# Mutating an antibody Fv against a Nocardia MarR regulator

The target is a MarR family winged helix-turn-helix transcriptional regulator from Nocardia: MPLTETQVKVLAALAGLLPTEALTVQQLSSRTGFAASTVRAILGSHSYDGFASGSRRRPVVWRITARGRSLLCAPGYRDFLPYQVTTTNGAKR

The starting Fv, numbered sequentially along each chain: VH: QVQLVQSGAEVKKPGASVKVSCKAFGYTSKYDPIHWVRQAPGQGLEWVGWILPDDGYTNYAQKFQGRVTMTRDTSISTAYMELSRLRSDDTAVYYCARLQDGDIDDDIWGQGTMVTVSS VL: DIQMTQSPSSVSASVGDRVTIACRASESISGDLNWYQQRPGKAPQLLIYAASNLESGVPSRFSGSGSGTDFTLTINSLQPEDFATYYCQQYDSPTYTFGGGTKLEIK

Computed backbone of the complex, before any changes:
């Protein structure tokens, strides 16, 4: 099943991180504008599917996996990558 | 064991600013937000905002937008809250805290800092 | 910011009583709700997190329930040390909010 826009946005926020970086649920909530409960549910789904991983130790922090990065490179998801410019003026249209 | 220790009481005049410090002792993570909560005498708890030590990112309650600034100095494990253009109804005890969000080990509060604003 | 409304603002009760305190959110917060106890002159102490999870060391006479917008804290068999002020607090929004508090007084 394809990911929803909300699911992809949360995963893409993790994809923009340097390898040594991670985000908490609260940081993801703040950055995406989604409620913390929504972010937590999405991360649970991504963790089950192997696209993201939460740390074992608290505070719980989240990172994208290699499998998750590969997913975002597929056609249809590429526009959600954090290095993409929205198409109001910059790149093409 | 983690402990949050705050700076001492302050007396200010209306229109001034105050800066309260919160120093963490013991093991802490840069991913643990430091929250600020205030309580006017005889009144309830009021959330002011939080700062993340990692990158200094902040969120403020709408009521304090434009008057509060939160900063940190990671080299001394210290967070700060500065409140400007003080008025008498800013008189309160100001707490720093780690607040439970489902993802942290401990809910921890500082001892509180009394800020009195009077002419 | 999400508004949190507590009721009642105060309650008078006797040792051994069962007390229920309500908290209502202005919009759904799912289950992202804490309950705090504050004794006079002290910092607040966490009782319940995620609406219904008892914090370590908190007596089992405390319980929480609810989801969405309507939440309750229940104290069964009230003890003398339970006379304090109680606050709900949501953490579902990036901006947190406390309820107005409920003062529990000995009758």
């Amino acid at each position: 099943m394809p990911l929803t826009e909300t699911q992809v946005k949360v995963l893409a926020a993790l994809a923009g991180l340097l390898p040594t970086e991670a985000l908490t649920v609260q940081q993801l909530s703040s950055r995406t504008g989604f409620a913390a409960s929504t972010v937590r549910a999405i991360l649970g789904s991504h963790s089950y599917d192997g696209f993201a991983s939460g740390s074992r130790r608290r505070p719980v922090v989240w990172r994208i996996t290699a499998r998750g990065r590969s997913l975002l490179c597929a056609p249809g998801y590429r526009d959600f990558l954090p290095y993409q410019v929205t198409t109001t003026n910059g790149a093409k249209r | 064991q983690v402990q949050l220790v705050q700076s001492g009481a302050e007396v200010k005049k209306p229109g001034a600013s105050v800066k309260v410090s919160c120093k963490a002792f013991g093991y802490t993570s840069k991913y643990d937000p430091i929250h600020w909560v205030r309580q006017a005498p005889g009144q309830g708890l009021e959330w002011v905002g939080w700062i993340l030590p990692d990158d200094g990112y902040t969120n403020y309650a709408q009521k304090f937008q434009g008057r509060v600034t939160m900063t940190r100095d990671t080299s001394i494990s210290t967070a700060y809250m500065e409140l400007s253009r003080l008025r008498s109804d800013d008189t309160a005890v100001y707490y720093c805290a780690r607040l439970q969000d489902g993802d942290i080990d401990d809910d921890i509060w500082g001892q509180g800092t009394m800020v009195t604003v009077s002419s | 910011d999400i508004q949190m409304t507590q009721s009642p603002s105060s309650v008078s009760a006797s040792v051994g009583d069962r007390v229920t305190i309500a908290c209502r959110a202005s919009e759904s917060i799912s289950g992202d709700l804490n309950w705090y106890q504050q004794r006079p002159g002290k910092a607040p102490q966490l009782l319940i997190y995620a609406a219904s999870n008892l914090e370590s060391g908190v007596p089992s006479r405390f319980s929480g329930s609810g989801s969405g917008t309507d939440f309750t804290l229940t104290i069964n068999s009230l003890q003398p040390e339970d006379f304090a002020t109680y606050y709900c607090q949501q953490y579902d929004s990036p901006t947190y909010t406390f309820g107005g508090g409920t003062k529990l007084e000995i009758k």

All structures and binding effects here are computed by a model, not measured.

## Heavy-chain Y31D

Heavy-chain Tyr31, in CDR-H1, rests against the target's Thr24, Pro59 and Val61. Suppose Y31D is present. Does the Fv become a poorer binder?

Yes, it is predicted to be far poorer, and the model cannot place it reliably. A short, charged aspartate probably cannot replace the ring's broad contact. The starting design remains the current lead.

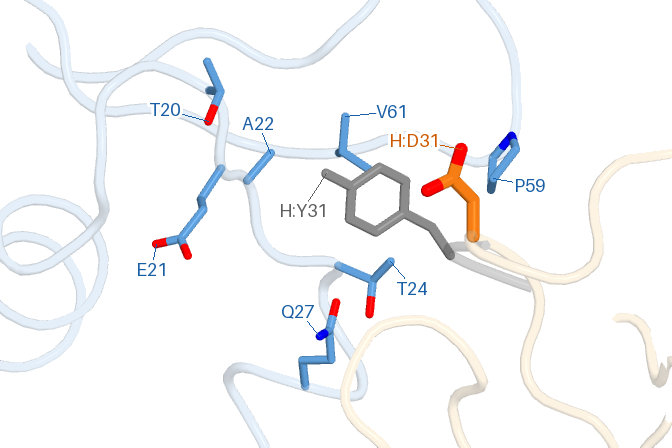
Heavy-chain Y31D near target Thr24, Pro59 and Val61, with the old side chain gray, the new one orange and target residues blue. Each close-up shows one of several predicted models, with close polar atoms joined by dashes; a bond that most other predictions lack is treated as absent in the text.

## Heavy-chain D101L

Heavy-chain Asp101, in CDR-H3, lies against target Gln26, and its backbone hydrogen-bonds to target Arg40. What would you expect from D101L?

Expect much weaker binding. No dependable binding mode emerges. Leucine may be too bulky and nonpolar for these polar neighbours.

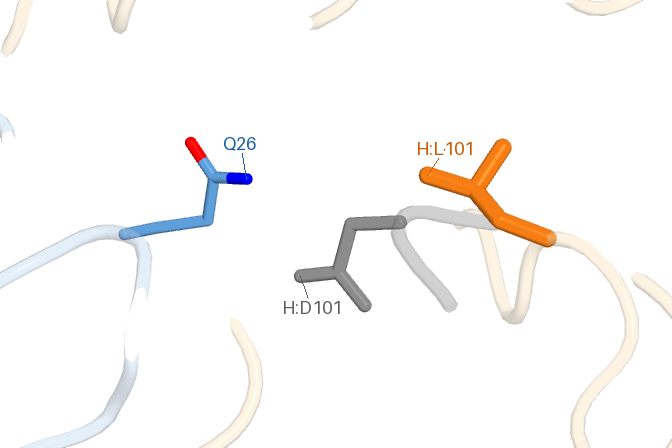
Heavy-chain D101L beside target Gln26.

## Light-chain D32H

Light-chain Asp32, in CDR-L1, forms a salt bridge with target Arg40. If D32H goes in, is the complex more or less stable?

Far less stable, in the prediction, and its geometry is uncertain. Histidine has no negative charge to offer the arginine, which likely explains the loss.

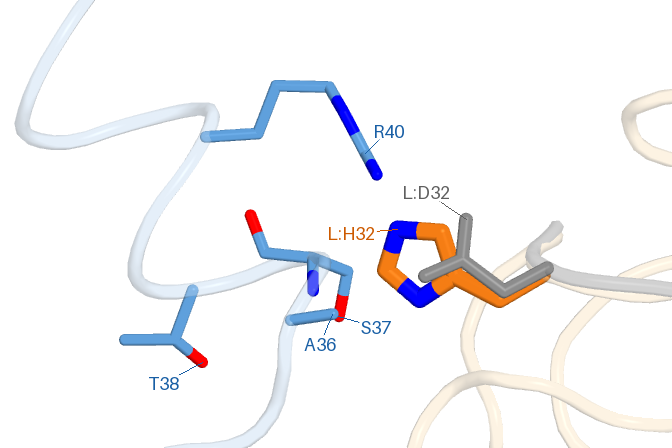
Light-chain D32H near target Ser37 and Arg40.

## Heavy-chain D103Y

Heavy-chain Asp103, in CDR-H3, touches target Val60, and their backbones share a hydrogen bond. Suppose we have D103Y. Is this a poorer binder?

Yes, a much poorer one by prediction, with no trustworthy placement. Tyrosine has the same backbone, so the trouble presumably lies in its bulk or the missing charge.

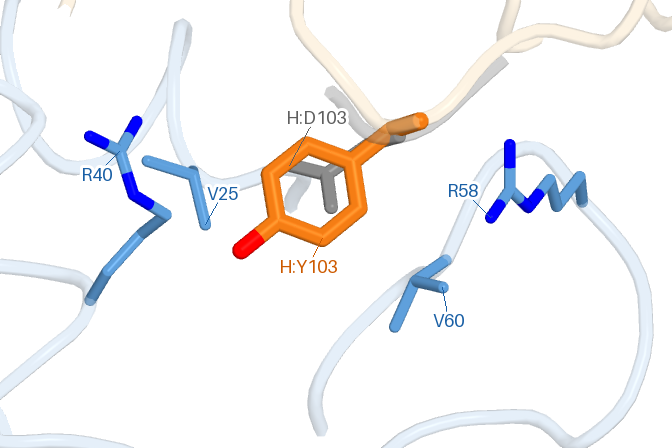
Heavy-chain D103Y among target Val25, Arg40, Arg58 and Val60.

## Heavy-chain I104W

Heavy-chain Ile104, also in CDR-H3, only grazes target Arg58 and Pro59. What should happen with the larger side chain of I104W?

Expect weaker binding. The model settles on no clear arrangement, so contacts cannot explain the result. The indole may simply not fit this loop.

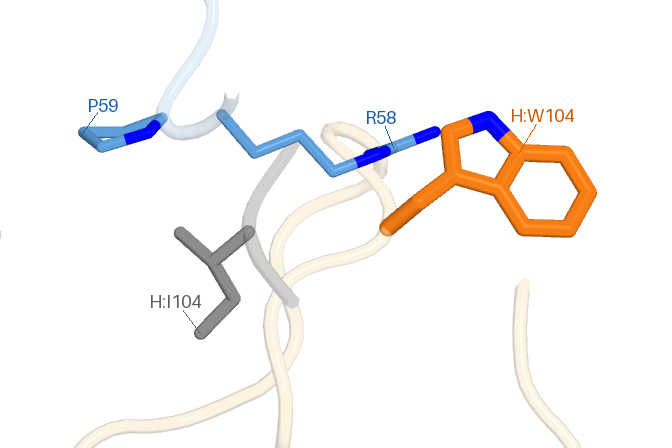
Heavy-chain I104W near target Arg58 and Pro59.

## Heavy-chain D103E

Return to heavy-chain Asp103 and its backbone bond with target Val60. If D103E lengthens the side chain by one carbon, is the complex more or less stable?

About equally stable, as modelled. Glu103 trades that contact for one with target Val25 and a salt bridge to target Arg40. Set beside tyrosine, this suggests that an acid of either length suits the site. The mutation is not carried forward.

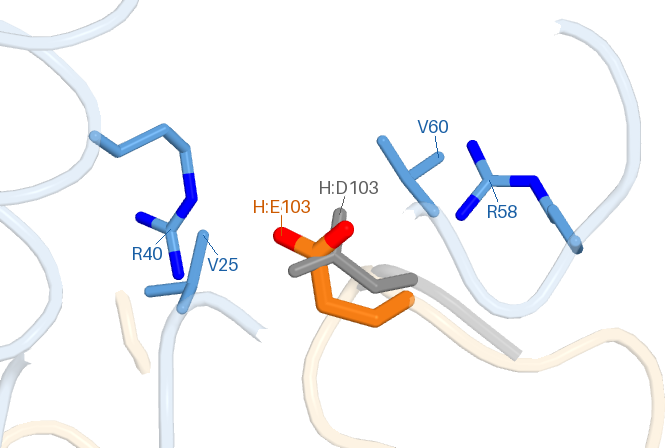
Heavy-chain D103E among target Val25, Arg40 and Val60.

## Heavy-chain Y31F/D55N

Heavy-chain Tyr31 contacts target Thr24, Pro59 and Val61, while heavy-chain Asp55, in CDR-H2, forms a salt bridge with target Arg31. Suppose Y31F/D55N removes both the hydroxyl and the charge. Does binding suffer?

No, it is predicted to improve, and this mutant becomes the current lead. The Fv shifts, setting Phe31 against target Leu17, Glu21, Leu23, Gln27 and Arg31, while Asn55 merely brushes that arginine. Heavy-chain Ser29 and Asp32 leave target Pro59. Heavy-chain Lys30 now pairs with target Glu21, heavy-chain Asp32 hydrogen-bonds to target Gln27, and heavy-chain Trp50 meets target Ser30.

A ring without a hydroxyl may settle more easily beside the leucines, but the mutations arrive together, so neither can take the credit alone.

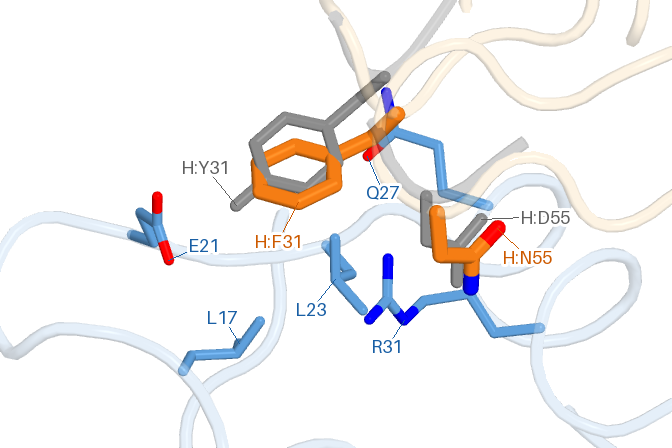
Heavy-chain Y31F/D55N with target Leu17, Glu21, Leu23, Gln27 and Arg31.

## Heavy-chain L52H/N59T

In the current lead's CDR-H2, Leu52 leans on target Ser30 and Arg31, and Asn59 has no lasting target contact. What would you expect from L52H/N59T?

Expect weaker binding. His52 hydrogen-bonds to target Gln27 and Thr59 to target Ser30, but the Fv moves. Heavy-chain Lys30 loses its salt bridge, and heavy-chain Phe31 leaves target Glu21 and Leu23. The new bonds apparently do not repay those losses.

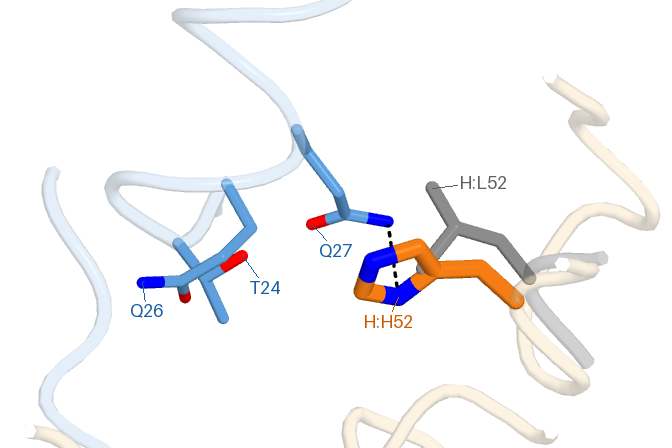
Heavy-chain L52H near target Thr24, Gln26 and Gln27.

## Light-chain D92V

Light-chain Asp92, in CDR-L3, bonds backbone to backbone with target Ala36 and hydrogen-bonds to both the backbone and side chain of target Ser37. With D92V, is the complex more or less stable?

Much less stable, according to the model, which finds no convincing fit. Valine's side chain cannot accept hydrogen bonds, and that is probably what this site needs.

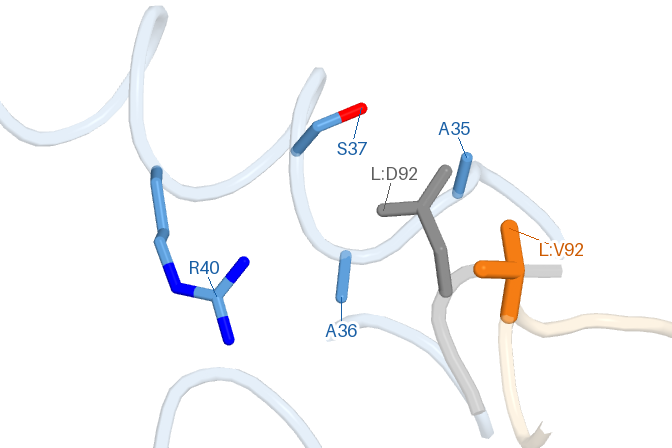
Light-chain D92V beside target Ala36, Ser37 and Arg40.

## Heavy-chain L52Q/light-chain P94L

Heavy-chain Leu52 touches target Ser30 and Arg31, and light-chain Pro94, in CDR-L3, sits against the target's loop residues Gly33 and Phe34. Suppose L52Q/P94L is present. Is the binder poorer?

Yes, far poorer in the prediction. The Fv repositions, with Gln52 on target Gln27 and Leu94 on target Ser29 and Ser30, and the salt bridge to target Glu21 breaks. Losing either leucine's nonpolar contact or proline's rigidity could be responsible.

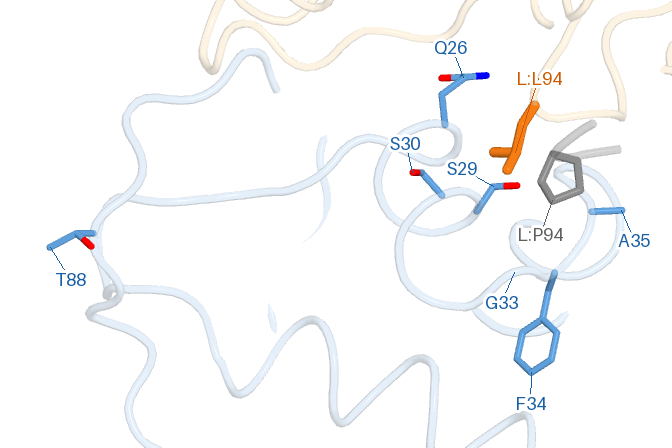
Light-chain P94L near target Ser29, Ser30, Gly33 and Phe34.

## Heavy-chain D54W/Y57H

In CDR-H2, Asp54 forms a salt bridge with target Arg31, which heavy-chain Tyr57 scarcely reaches. What do you expect of D54W/Y57H?

Expect far weaker binding. Trp54 lies against target Glu21 and Gln27, and His57 stays marginal. CDR-H1 slides back toward target Pro59 and Val61, giving up Glu21 and Leu23. Replacing the acid with a bulky ring is a plausible cause, though the histidine may contribute.

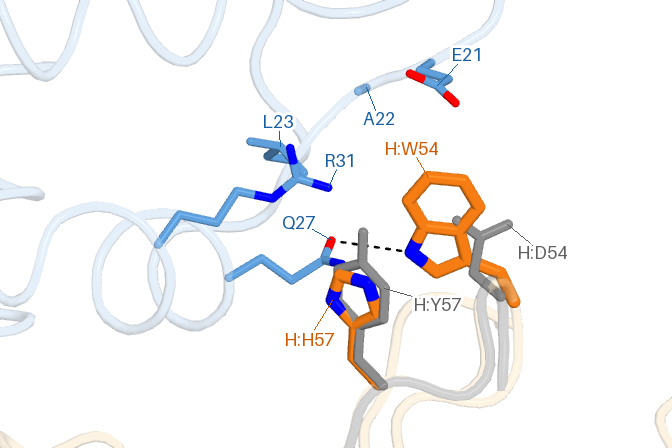
Heavy-chain D54W/Y57H with target Glu21, Gln27 and Arg31.

## Heavy-chain F31V

Heavy-chain Phe31 nestles among target Leu17, Glu21, Leu23, Gln27 and Arg31. If F31V goes in, does the complex gain or lose stability?

It is predicted to lose a great deal, and no well-defined complex results. Being nonpolar seems insufficient, as valine probably lacks the reach and flat face to cover this patch.

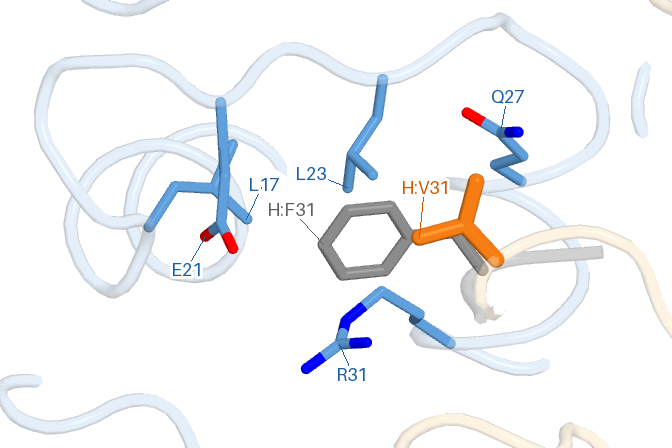
Heavy-chain F31V among target Leu17, Glu21, Leu23, Gln27 and Arg31.

## Light-chain T95S

Light-chain Thr95, in CDR-L3, makes no persistent contact with the target. Suppose T95S trims away its methyl group. Is the result a poorer binder?

No, a better one by prediction, and it becomes the current lead. Ser95 has no regular partner on the target either, so the contacts do not explain the gain. An effect on loop shape is one possibility.

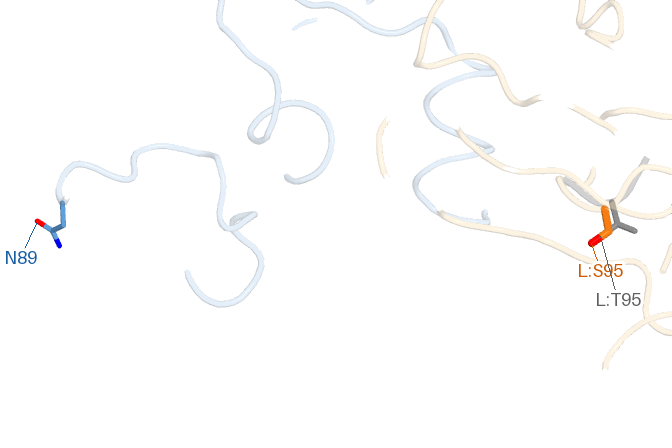
Light-chain T95S with target Asn89.

## Light-chain D92N

Light-chain Asp92 still hydrogen-bonds to target Ala36 and Ser37. What would you expect if D92N keeps its shape but removes its charge?

Expect roughly unchanged binding. Asn92 retains the backbone bond to target Ala36 and a bond to target Ser37, though not the one to that serine's backbone. Compact hydrogen bonding seems to matter more here than charge. The current lead keeps aspartate.

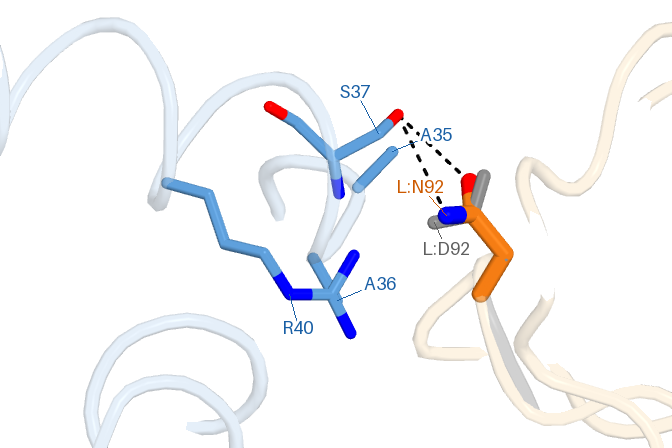
Light-chain D92N beside target Ala36, Ser37 and Arg40.

## Heavy-chain D32L

Heavy-chain Asp32, in CDR-H1, hydrogen-bonds to target Gln27. Does D32L make the complex more or less stable?

Far less stable, as computed. Leu32 touches target Pro59 instead, and heavy-chain Asp103 loses its contact with target Thr24. The nonpolar contact appears to be a poor substitute for the hydrogen bond.

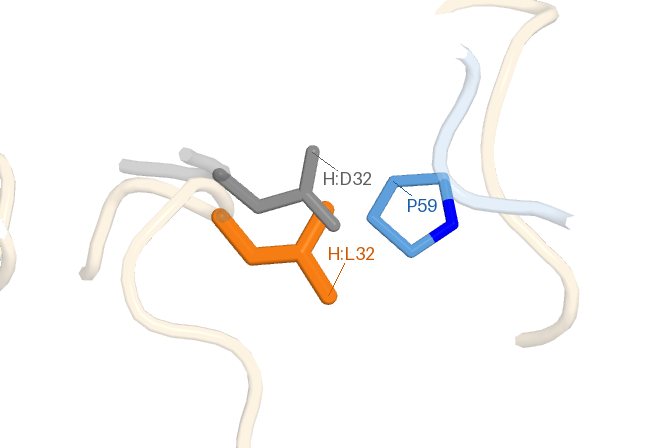
Heavy-chain D32L near target Pro59.

## Heavy-chain D32I

Suppose the same partner of target Gln27 takes a beta-branched side chain, through D32I. Does the Fv bind more poorly than the current lead?

Yes, much more poorly, the model predicts. Ile32 also meets target Pro59, and the Fv shifts away from target Glu21 and Leu23. Both nonpolar replacements point to a need for a polar partner for the glutamine.

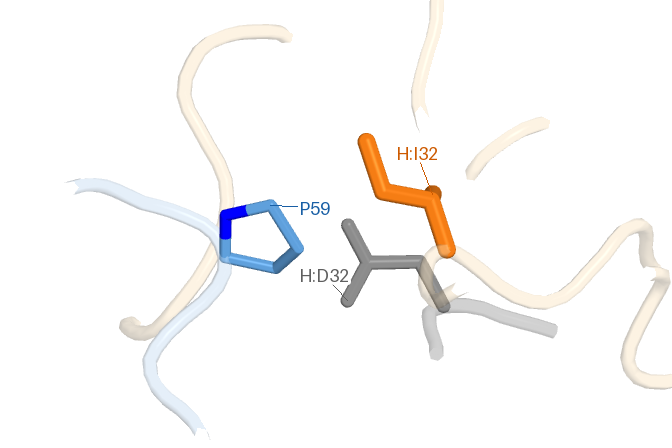
Heavy-chain D32I near target Pro59.

## Heavy-chain F31Y/light-chain D92Q

Heavy-chain Phe31 now contacts target Glu21, Leu23, Gln27 and Arg31, and light-chain Asp92 holds target Ala36 and Ser37. What would you expect from F31Y/D92Q?

Expect a steep drop in binding, with the Fv's position left unresolved. The hydroxyl may disturb the ring's seat, or glutamine may be too long for the hydrogen bonds that aspartate and asparagine make. This mutant cannot separate the two.

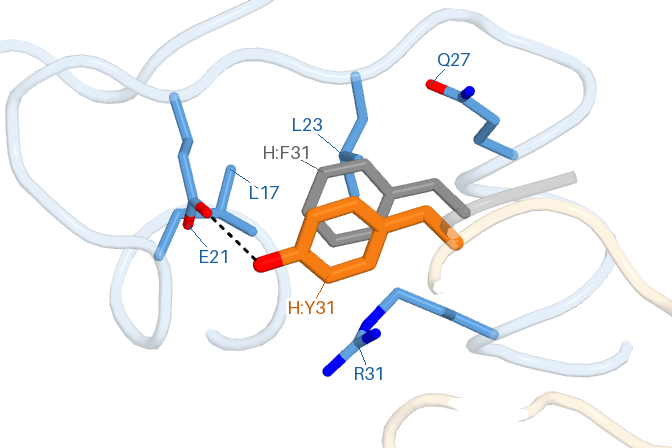
Heavy-chain F31Y among target Glu21, Leu23, Gln27 and Arg31.

## Heavy-chain Y57Q

Heavy-chain Tyr57, in CDR-H2, only skims target Arg31. If Y57Q goes in, is the complex more or less stable?

More stable, in the model, and this mutant becomes the current lead. Gln57 hydrogen-bonds to the backbone of target Ser30 and Arg31 and lies along that arginine, which heavy-chain Phe31 no longer touches. The flexible amide probably reaches backbone groups left exposed at the end of the helix.

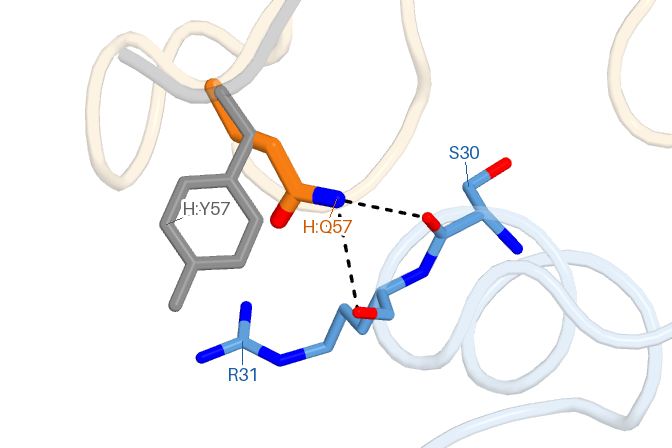
Heavy-chain Y57Q beside target Ser30 and Arg31.

## What this target wants from a binder

The best design of the series carries heavy-chain Y31F/D55N/Y57Q and light-chain T95S, and is predicted to bind far better than the start, with a confidently modelled interface.

Its sequence: VH: QVQLVQSGAEVKKPGASVKVSCKAFGYTSKFDPIHWVRQAPGQGLEWVGWILPDNGQTNYAQKFQGRVTMTRDTSISTAYMELSRLRSDDTAVYYCARLQDGDIDDDIWGQGTMVTVSS VL: DIQMTQSPSSVSASVGDRVTIACRASESISGDLNWYQQRPGKAPQLLIYAASNLESGVPSRFSGSGSGTDFTLTINSLQPEDFATYYCQQYDSPSYTFGGGTKLEIK

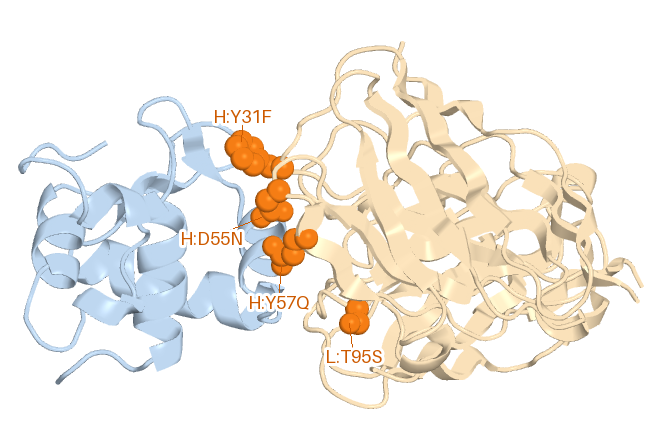
The final complex, with the target pale blue, the binder pale orange and side chains that differ from the start as orange spheres.

On the heavy chain, the predictions favor phenylalanine at 31, over target Glu21, Leu23 and Gln27, an arrangement seen in company with heavy-chain Asn55. Flanking the ring, Lys30 pairs with target Glu21 and Asp32 hydrogen-bonds to target Gln27. Around target Ser30 and Arg31, they favor a glutamine at heavy-chain 57 that reaches the backbone. Nonpolar Leu52 and acidic Asp54 in the same loop also look worth keeping, although each is changed only in a double mutant. In CDR-H3, they favor Asp101 against target Gln26 and an acid at 103.

On the light chain, they favor an acid at 32 facing target Arg40, aspartate or asparagine at 92 for target Ala36 and Ser37, and serine at 95. Light-chain Pro94 covers target Gly33 and Phe34, though the evidence for it is less direct.

They disfavor nonpolar replacements for the hydrogen-bonding aspartates, small side chains at heavy-chain 31, and large aromatics at heavy-chain 103 or 104. They also argue against new contacts that come at the cost of the hold on target Glu21 and Leu23.